# Substitutions in a minibinder against a bacterial ArsR family regulator

The target was a bacterial transcriptional regulator of the ArsR family.

Target sequence: MLPYKELANLDKIVHEPARLSILTALSACTLAEFLFLQELTGLTKGNLSSHLSKLEKANLIVIDKHFVRKKIPQTTIRITSEGKAAVDQHWKQLLSIHQSIRHHGANNENRSAPNPLSINQALT

Starting binder sequence: SNDDKLKRYVKKYTDEDEDGNEIPGEAILIVIKGEMVLSRVTPYESSALEAEATEETILIIIAILAAAGTNRAKALIEVLEAYLN

Predicted complex (target, then binder):
């Protein structure tokens, strides 16, 4: 049985490749400056800002705008506990879907399942 | 104690602007008391992230930087690897 409902139920906010990359980077950090996150993702400032706004509205990140040395505006971002949980659930769902597809293909082709550590294919 | 000492790693790199002009930059890692600040600096701007200085965290950040593939990312990886080794 192909996992049509499971594919349709993926979190569209998290599944978008740029937002998944942002959340993955932030999961490893205490916090990151906006410009550093732009560096990591390769996005334009406008595109990054749009993605961060969507993640904030979904409560997956916190955006803090403040001044350093009383003069220089700075924007920092951190992931919430909800954001970490959403990323973990998203990978769990993708692995389950992938295993269901491989199981169906294995019944037709009798081939070995792929290595589940192929995360990079899911991130692109 | 040695744990309180600041550790600092620097790697210079070169970027290009839209016109192809070279922009000098530095990747900088500062580690103190198990915390790190990873930054990059050019004459025009700087930016940073903060994280725990654990092997697990550093390897995750290296993997993300490796996917970016830029000269800046390569220099940032180099300072992280210098701390791990």
């Amino acid at each position: 049985m192909l996992p049509y409902k499971e594919l349709a139920n993926l979190d569209k906010i998290v599944h978008e490749p740029a937002r998944l990359s942002i959340l993955t980077a932030l999961s490893a950090c205490t916090l990151a400056e906006f410009l550093f996150l732009q560096e990591l993702t390769g996005l334009t400032k406008g595109n990054l800002s749009s993605h961060l706004s969507k993640l904030e509205k979904a409560n997956l990140i916190v955006i803090d705008k403040h001044f350093v040395r009383k003069k220089i505006p700075q924007t920092t971002i951190r992931i919430t506990s909800e954001g970490k949980a959403a990323v973990d659930q998203h990978w769990k769902q993708l692995l389950s879907i992938h295993q269901s597809i491989r199981h169906h293909g294995a019944n037709n082709e009798n081939r070995s399942a792929p290595n589940p550590l192929s995360i990079n294919q899911a991130l692109t | 104690s040695n744990d309180d000492k600041l550790k600092r790693y620097v790697k210079k790199y070169t970027d290009e602007d839209e016109d192809g002009n070279e922009i000098p930059g530095e990747a900088i890692l500062i580690v103190i008391k198990g915390e790190m600040v990873l930054s990059r600096v050019t004459p025009y701007e700087s930016s940073a992230l903060e994280a725990e200085a654990t092997e697990e965290t550093i390897l995750i950040i290296i993997a993300i930087l490796a996917a970016a593939g830029t000269n800046r990312a390569k220099a940032l990886i180099e300072v992280l690897e210098a701390y791990l080794n």

All structures and outcomes were computed rather than measured, with each effect judged by comparing predicted interfaces.

## Histidine in place of Ile64

The first mutant put histidine in place of Ile64, which lay in the binder's first helix against target Thr24, Ala25 and Leu40. It came out ahead of the starting design in the prediction and became the reference, the design on which further mutants were built and against which they were compared.

His64 kept the same neighbours, while binder Arg40 lost its salt bridge to target Glu39. These contacts did not explain the gain, though a polar ring may have suited a patch that included a threonine hydroxyl.

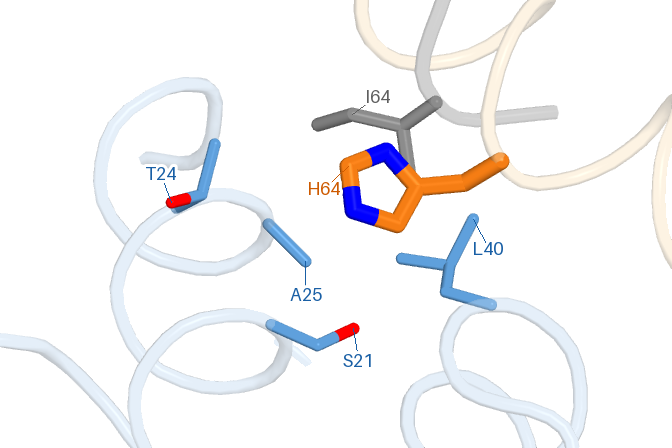
Histidine (orange) in place of binder Ile64 (gray), with target Ser21, Thr24, Ala25 and Leu40 in blue. In every panel, a dashed line is a polar contact in that particular model; the text follows the consensus of the predictions, so the two can differ.

## Aspartate in place of Glu52, phenylalanine in place of Leu65

This mutant combined aspartate in place of Glu52, on the binder's fourth strand, with phenylalanine in place of Leu65, in its first helix. Glu52 had only grazed target Thr30, whereas Leu65 had rested against target Leu40. Predicted binding was far weaker, and neither substitution was kept.

Asp52 remained marginal, while Phe65 reached target Phe36 and Glu39 as well as Leu40. Wider contact need not mean a better fit, and the ring may have crowded the target helix, although its effect could not be separated from the aspartate's.

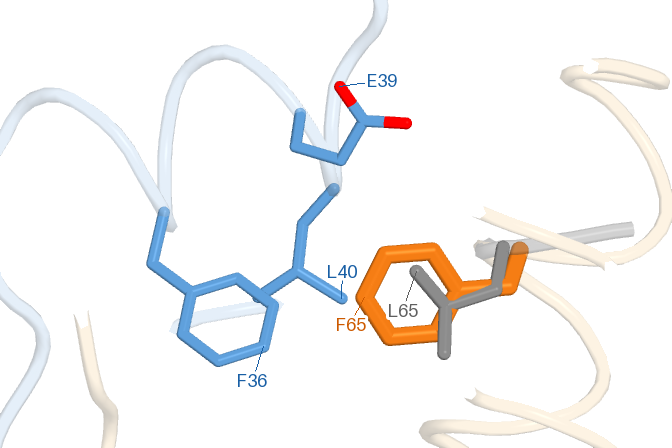
Phenylalanine in place of binder Leu65, beside target Phe36, Glu39 and Leu40.

## Methionine in place of Ala48, proline in place of Ile61

Methionine went in place of binder Ala48, whose backbone had hydrogen-bonded to target Glu33, strand to strand. Proline also went in place of Ile61, a first-helix residue in faint contact with target Ala28 and Leu40. The result was a large predicted loss, and the reference stood.

The mutant could not be placed reliably on the target. Proline lacks the amide hydrogen needed for helical hydrogen bonding, so a distorted helix was a plausible cause, but the methionine may also have contributed.

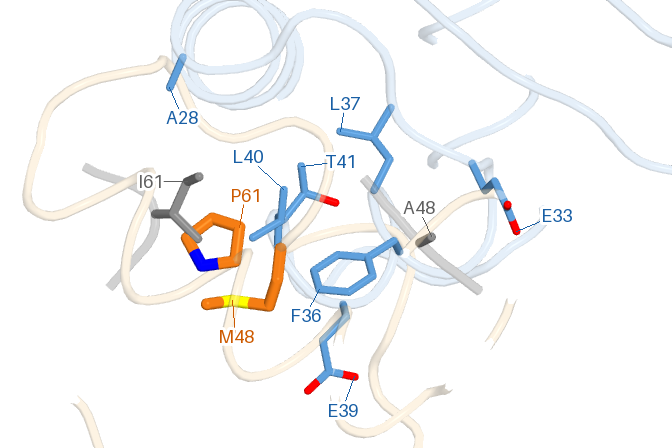
Methionine and proline in place of binder Ala48 and Ile61, laid onto the reference pose, with target residues including Ala28, Glu33, Phe36 and Leu40.

## Alanine in place of Arg72

Arg72, in the binder's second helix, had lain against target Glu39 and formed a salt bridge with it. Alanine in its place was predicted to be neutral and was not carried forward.

Ala72 hardly reached the glutamate, and binder Glu45 picked up a contact with target Leu35. The salt bridge was probably worth little, as is common where water competes for both charges.

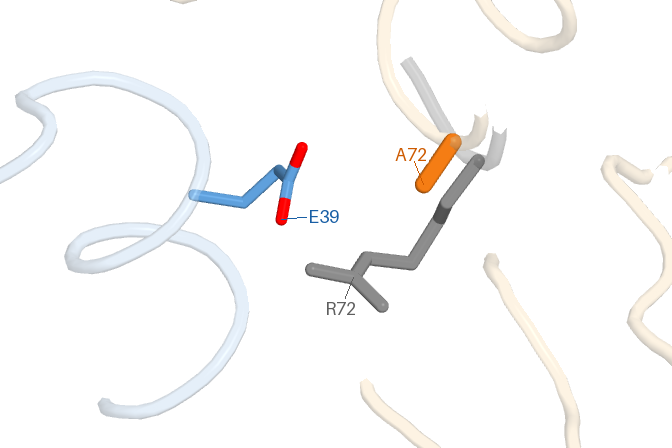
Alanine in place of binder Arg72, near target Glu39.

## Leucine in place of Glu50

Leucine was tried in place of Glu50, on the binder's fourth strand. The glutamate had made backbone hydrogen bonds with target Thr30 and Leu31 and had leaned on the latter. Predicted affinity decreased, so Glu50 stayed.

Leu50 lost those bonds and merely skimmed target Ala28, Cys29 and Thr30. Binder Ala48 also lost its backbone pairing with target Glu33, and binder Ser47 its packing against target Leu35 and Phe36. New contacts from binder Arg40 and Ser46 did not compensate. Leucine branches closer to the backbone than glutamate does, and that shape may have disturbed the pairing of the strands.

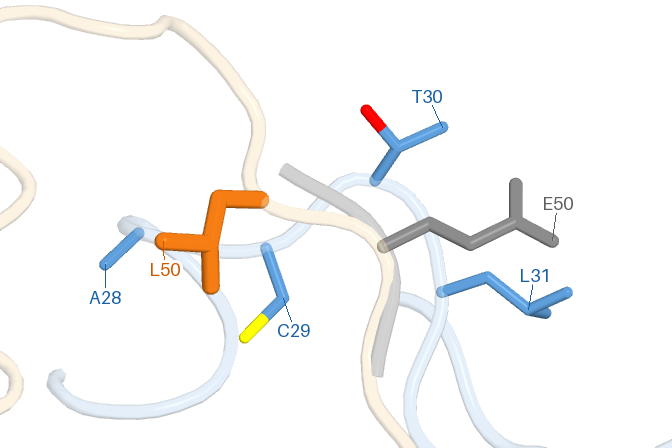
Leucine in place of binder Glu50, with target Ala28, Cys29, Thr30 and Leu31.

## Lysine in place of Ser39

On the binder's third strand, Ser39 had only brushed target Phe36. With lysine in its place, predicted binding was about the same, and the reference was retained. Lys39 was just as peripheral, which suggested that its extra length and charge found no partner.

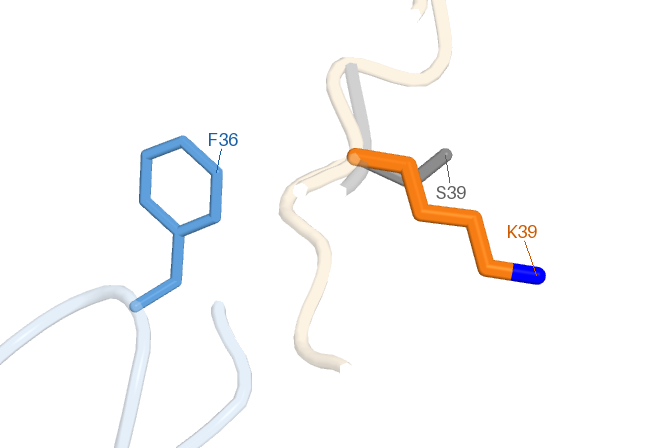
Lysine in place of binder Ser39, near target Phe36.

## Glutamate in place of Lys5, tryptophan in place of Arg40

The next mutant carried glutamate in place of binder Lys5, a loop residue with no consistent target contact, and tryptophan in place of binder Arg40, on the third strand. In the reference, Arg40 had made only glancing contact with target Leu35 and Phe36. Predicted affinity increased, and both substitutions joined His64 in the new reference.

Trp40 settled against target Leu35 and Phe36, while Glu5 stayed out of the interface. Binder Glu45 also met target Leu35, and binder Ser47 and His64 gained hydrogen bonds to target Glu33 and Thr24, respectively. Covering a hydrophobic patch with the indole ring was the likeliest explanation, but neither substitution was tested alone.

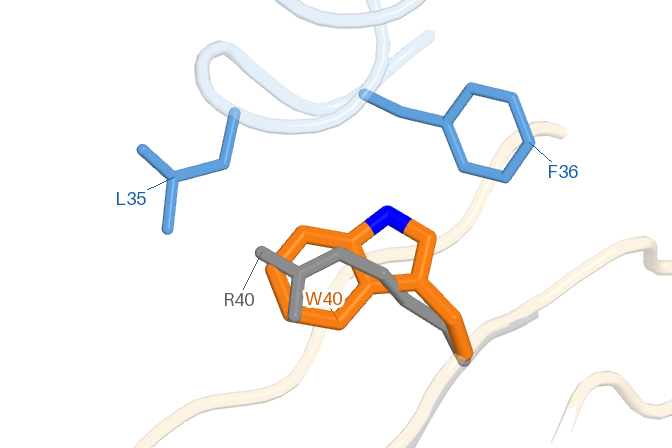
Tryptophan in place of binder Arg40, with target Leu35 and Phe36.

## Methionine in place of Trp40

Methionine then went in place of binder Trp40, which had covered target Leu35 and Phe36. The mutant came out level in the prediction, and tryptophan was kept.

Met40 contacted the same residues and also target Glu39. The position therefore seemed to accept a sizeable nonpolar side chain whether or not it was aromatic.

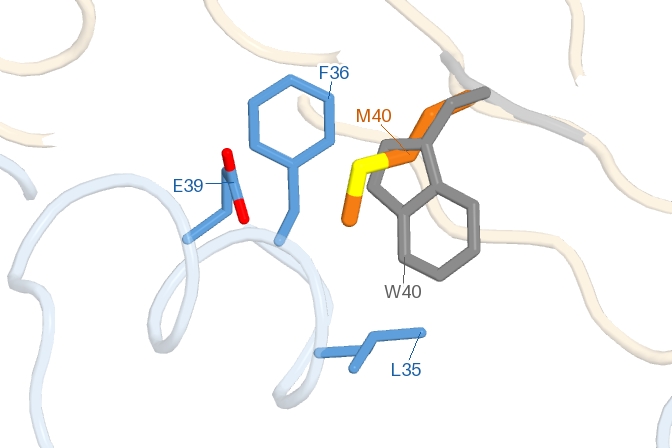
Methionine in place of binder Trp40, beside target Leu35, Phe36 and Glu39.

## Aspartate in place of Ile61

Aspartate was introduced in place of binder Ile61, the first-helix residue that had lightly touched target Ala28 and Leu40. The substitution was predicted to be strongly deleterious and was dropped.

No dependable bound arrangement emerged. Aspartate is a poor helix former, and its charge is costly in nonpolar surroundings. Together with the earlier proline mutant, this suggested that Ile61 supported the helix or its seating, despite little direct contact with the target.

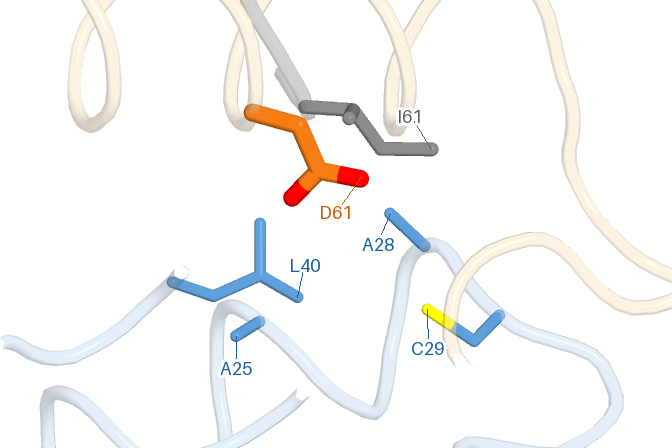
Aspartate in place of binder Ile61, laid onto the reference pose, with target Ala25, Ala28, Cys29 and Leu40.

## Glycine in place of Ser47

Ser47, on the binder's fourth strand, had sat against target Leu35 and Phe36 and hydrogen-bonded to target Glu33 and the Phe36 backbone. Glycine in its place left predicted affinity essentially unchanged and was not adopted.

Gly47 retained only slight contact with target Glu33 and Phe36. The serine's interactions apparently added little, perhaps because a hydroxyl can bond to water about as well.

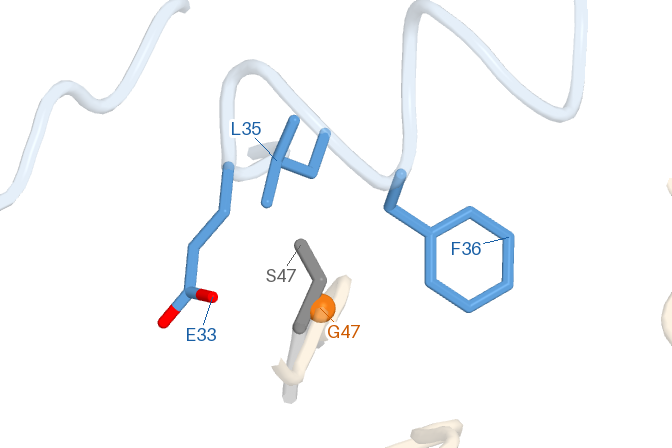
Glycine in place of binder Ser47, with target Glu33, Leu35 and Phe36.

## Arginine in place of Ile60

Arginine went in place of Ile60, which had met target Ala28 from the binder's first helix. There was neither a predicted gain nor a loss, so the reference remained.

Arg60 kept that contact and added a hydrogen bond to target Ser27. Meanwhile, binder Thr57 lost its contact with target Ala28, and binder His64 its bond to target Thr24. The arginine's hydrocarbon stem probably stood in for isoleucine, with the other changes either small or offsetting.

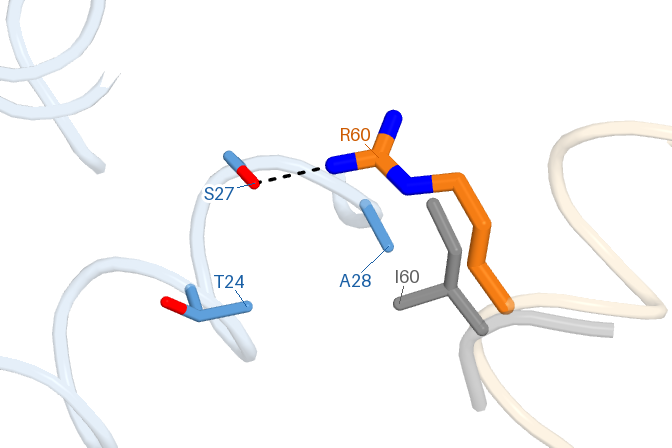
Arginine in place of binder Ile60, near target Thr24, Ser27 and Ala28.

## Glycine in place of Ser47, lysine in place of Ile60

Glycine in place of binder Ser47 was now paired with lysine in place of binder Ile60. The serine had engaged target Glu33, Leu35 and Phe36, and the isoleucine target Ala28. Predicted binding held steady, and neither substitution was retained.

Gly47 again made little contact, and Lys60 lay against target Ala28, presumably through its stem. Binder His64 lost both its bond to target Thr24 and its packing against target Leu40, so neither appeared essential.

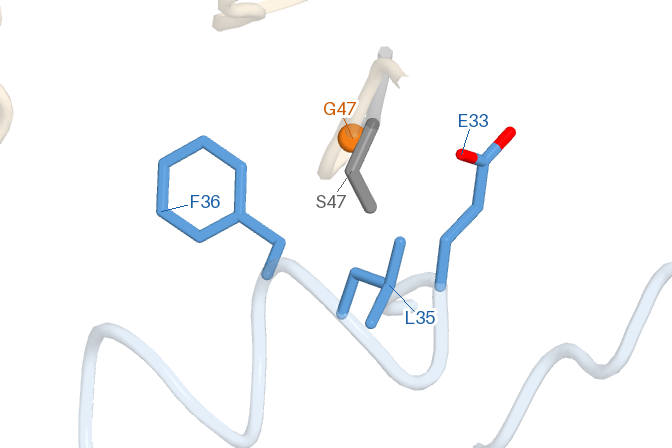
Glycine in place of binder Ser47 in the double mutant, beside target Glu33, Leu35 and Phe36.

## Methionine in place of Glu50

Methionine was put in place of binder Glu50, which had paired with the backbone of target Thr30 and Leu31 and rested on Leu31. This was predicted to be neutral, and glutamate stayed.

Met50 preserved these interactions, although binder His64 lost its bond to target Thr24. The charge thus seemed dispensable. Methionine, like glutamate and unlike leucine, is unbranched at its gamma carbon, which supported shape as the reason for the leucine result.

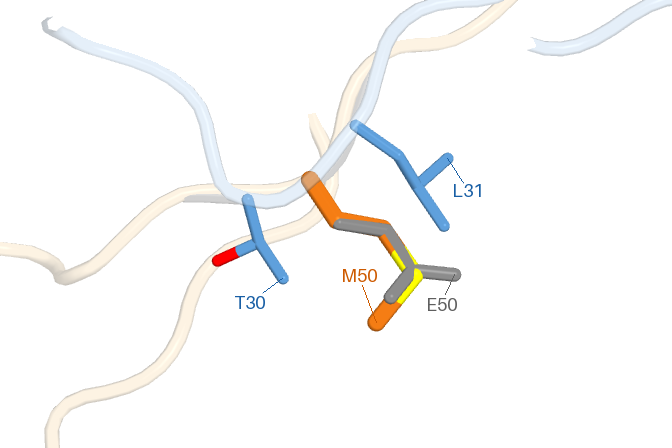
Methionine in place of binder Glu50, with target Thr30 and Leu31.

## Tyrosine in place of Glu35, arginine in place of Thr70

This mutant had tyrosine in place of binder Glu35, a third-strand residue just within reach of target Thr30. It also had arginine in place of binder Thr70, a loop residue hydrogen-bonded to target Glu39. It drew level with the reference in the prediction and was set aside.

Tyr35 lay against target Thr30 and hydrogen-bonded to it, while Arg70 formed a salt bridge with target Glu39. These polar contacts may only have repaid the cost of displacing water, though opposing effects of the substitutions could not be excluded.

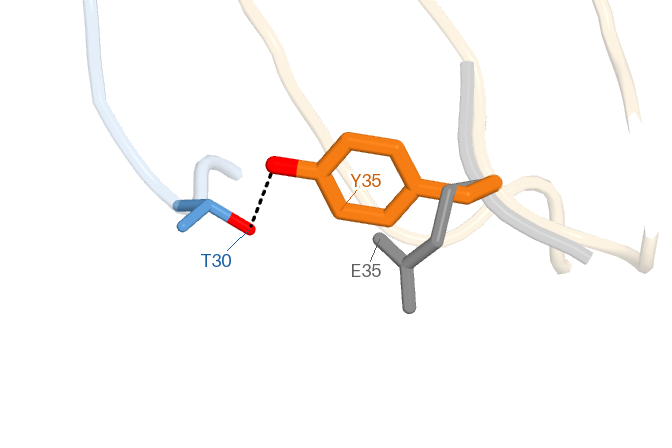
Tyrosine in place of binder Glu35, near target Thr30.

## Alanine in place of Ser47

Alanine in place of binder Ser47 removed the hydroxyl from a residue that had hydrogen-bonded to target Glu33 and Phe36 and touched target Leu35. Predicted affinity hardly moved, and serine was kept.

Ala47 still nestled against target Leu35 and Phe36, without the hydrogen bonds. As with glycine, this implied that the bonds were optional.

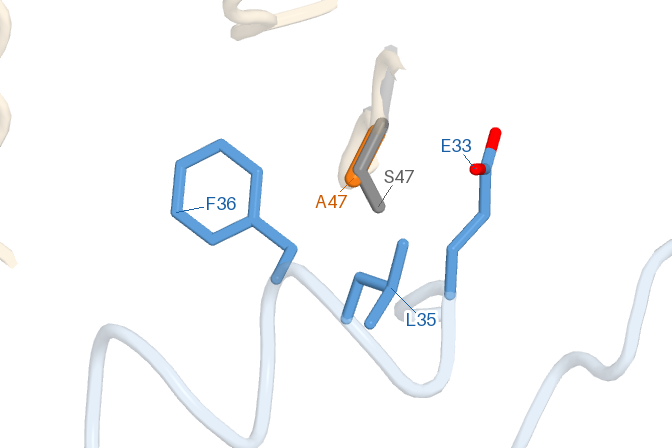
Alanine in place of binder Ser47, with target Glu33, Leu35 and Phe36.

## Phenylalanine in place of Leu76

Leu76, in the binder's second helix, had pressed against target Phe36. Phenylalanine in its place made no appreciable difference to predicted binding and was not taken up.

Phe76 contacted the same ring, and binder His64 lost its bond to target Thr24. Either hydrophobic side chain seemed sufficient, with no evident reward for pairing aromatic rings.

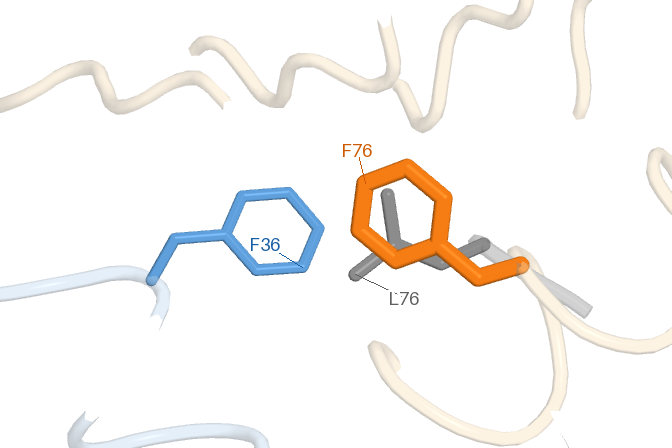
Phenylalanine in place of binder Leu76, beside target Phe36.

## The design with Glu5, Trp40 and His64

The best design overall carried glutamate in place of Lys5, tryptophan in place of Arg40 and histidine in place of Ile64. Its interface was modelled with confidence, and its predicted binding was far stronger than that of the starting design.

Final binder sequence: SNDDELKRYVKKYTDEDEDGNEIPGEAILIVIKGEMVLSWVTPYESSALEAEATEETILIIIAHLAAAGTNRAKALIEVLEAYLN

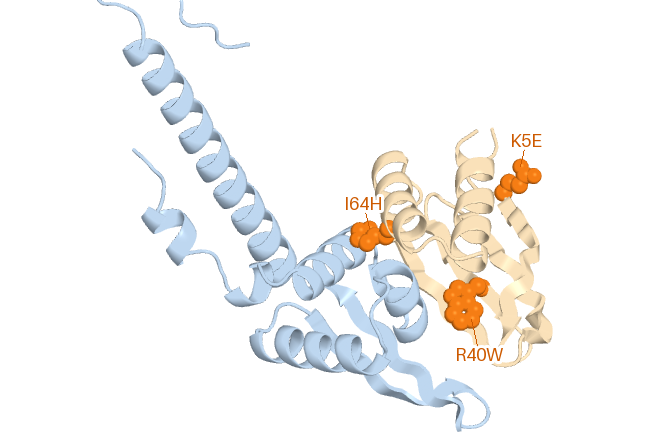
The whole final complex, with the target in pale blue, the binder in pale orange and the side chains that differ from the start as orange spheres.

## What the predictions favored

The predictions favored a binder whose fourth strand paired with the target's strand, through the backbones of binder Ala48 and Glu50 and target Thr30, Leu31 and Glu33. Glutamate or methionine at binder position 50 preserved that pairing.

They also favored nonpolar cover for target Leu35 and Phe36. Binder Leu38, Trp40, Leu49 and Leu76 surrounded the target phenylalanine, with methionine serving equally at position 40 and phenylalanine at 76. Along the binder's first helix, histidine was preferred to isoleucine at 64, facing target Thr24 and Ala25, and the best design retained aliphatic residues at 61 and 65.

Binder position 47 accepted each small residue tried, and position 60 accepted long basic ones. Adding or removing side-chain hydrogen bonds and salt bridges generally changed little. The predictions argued against leucine at binder position 50 and aspartate at 61. Proline at 61 and phenylalanine at 65 also looked best avoided, although each was seen only alongside another substitution.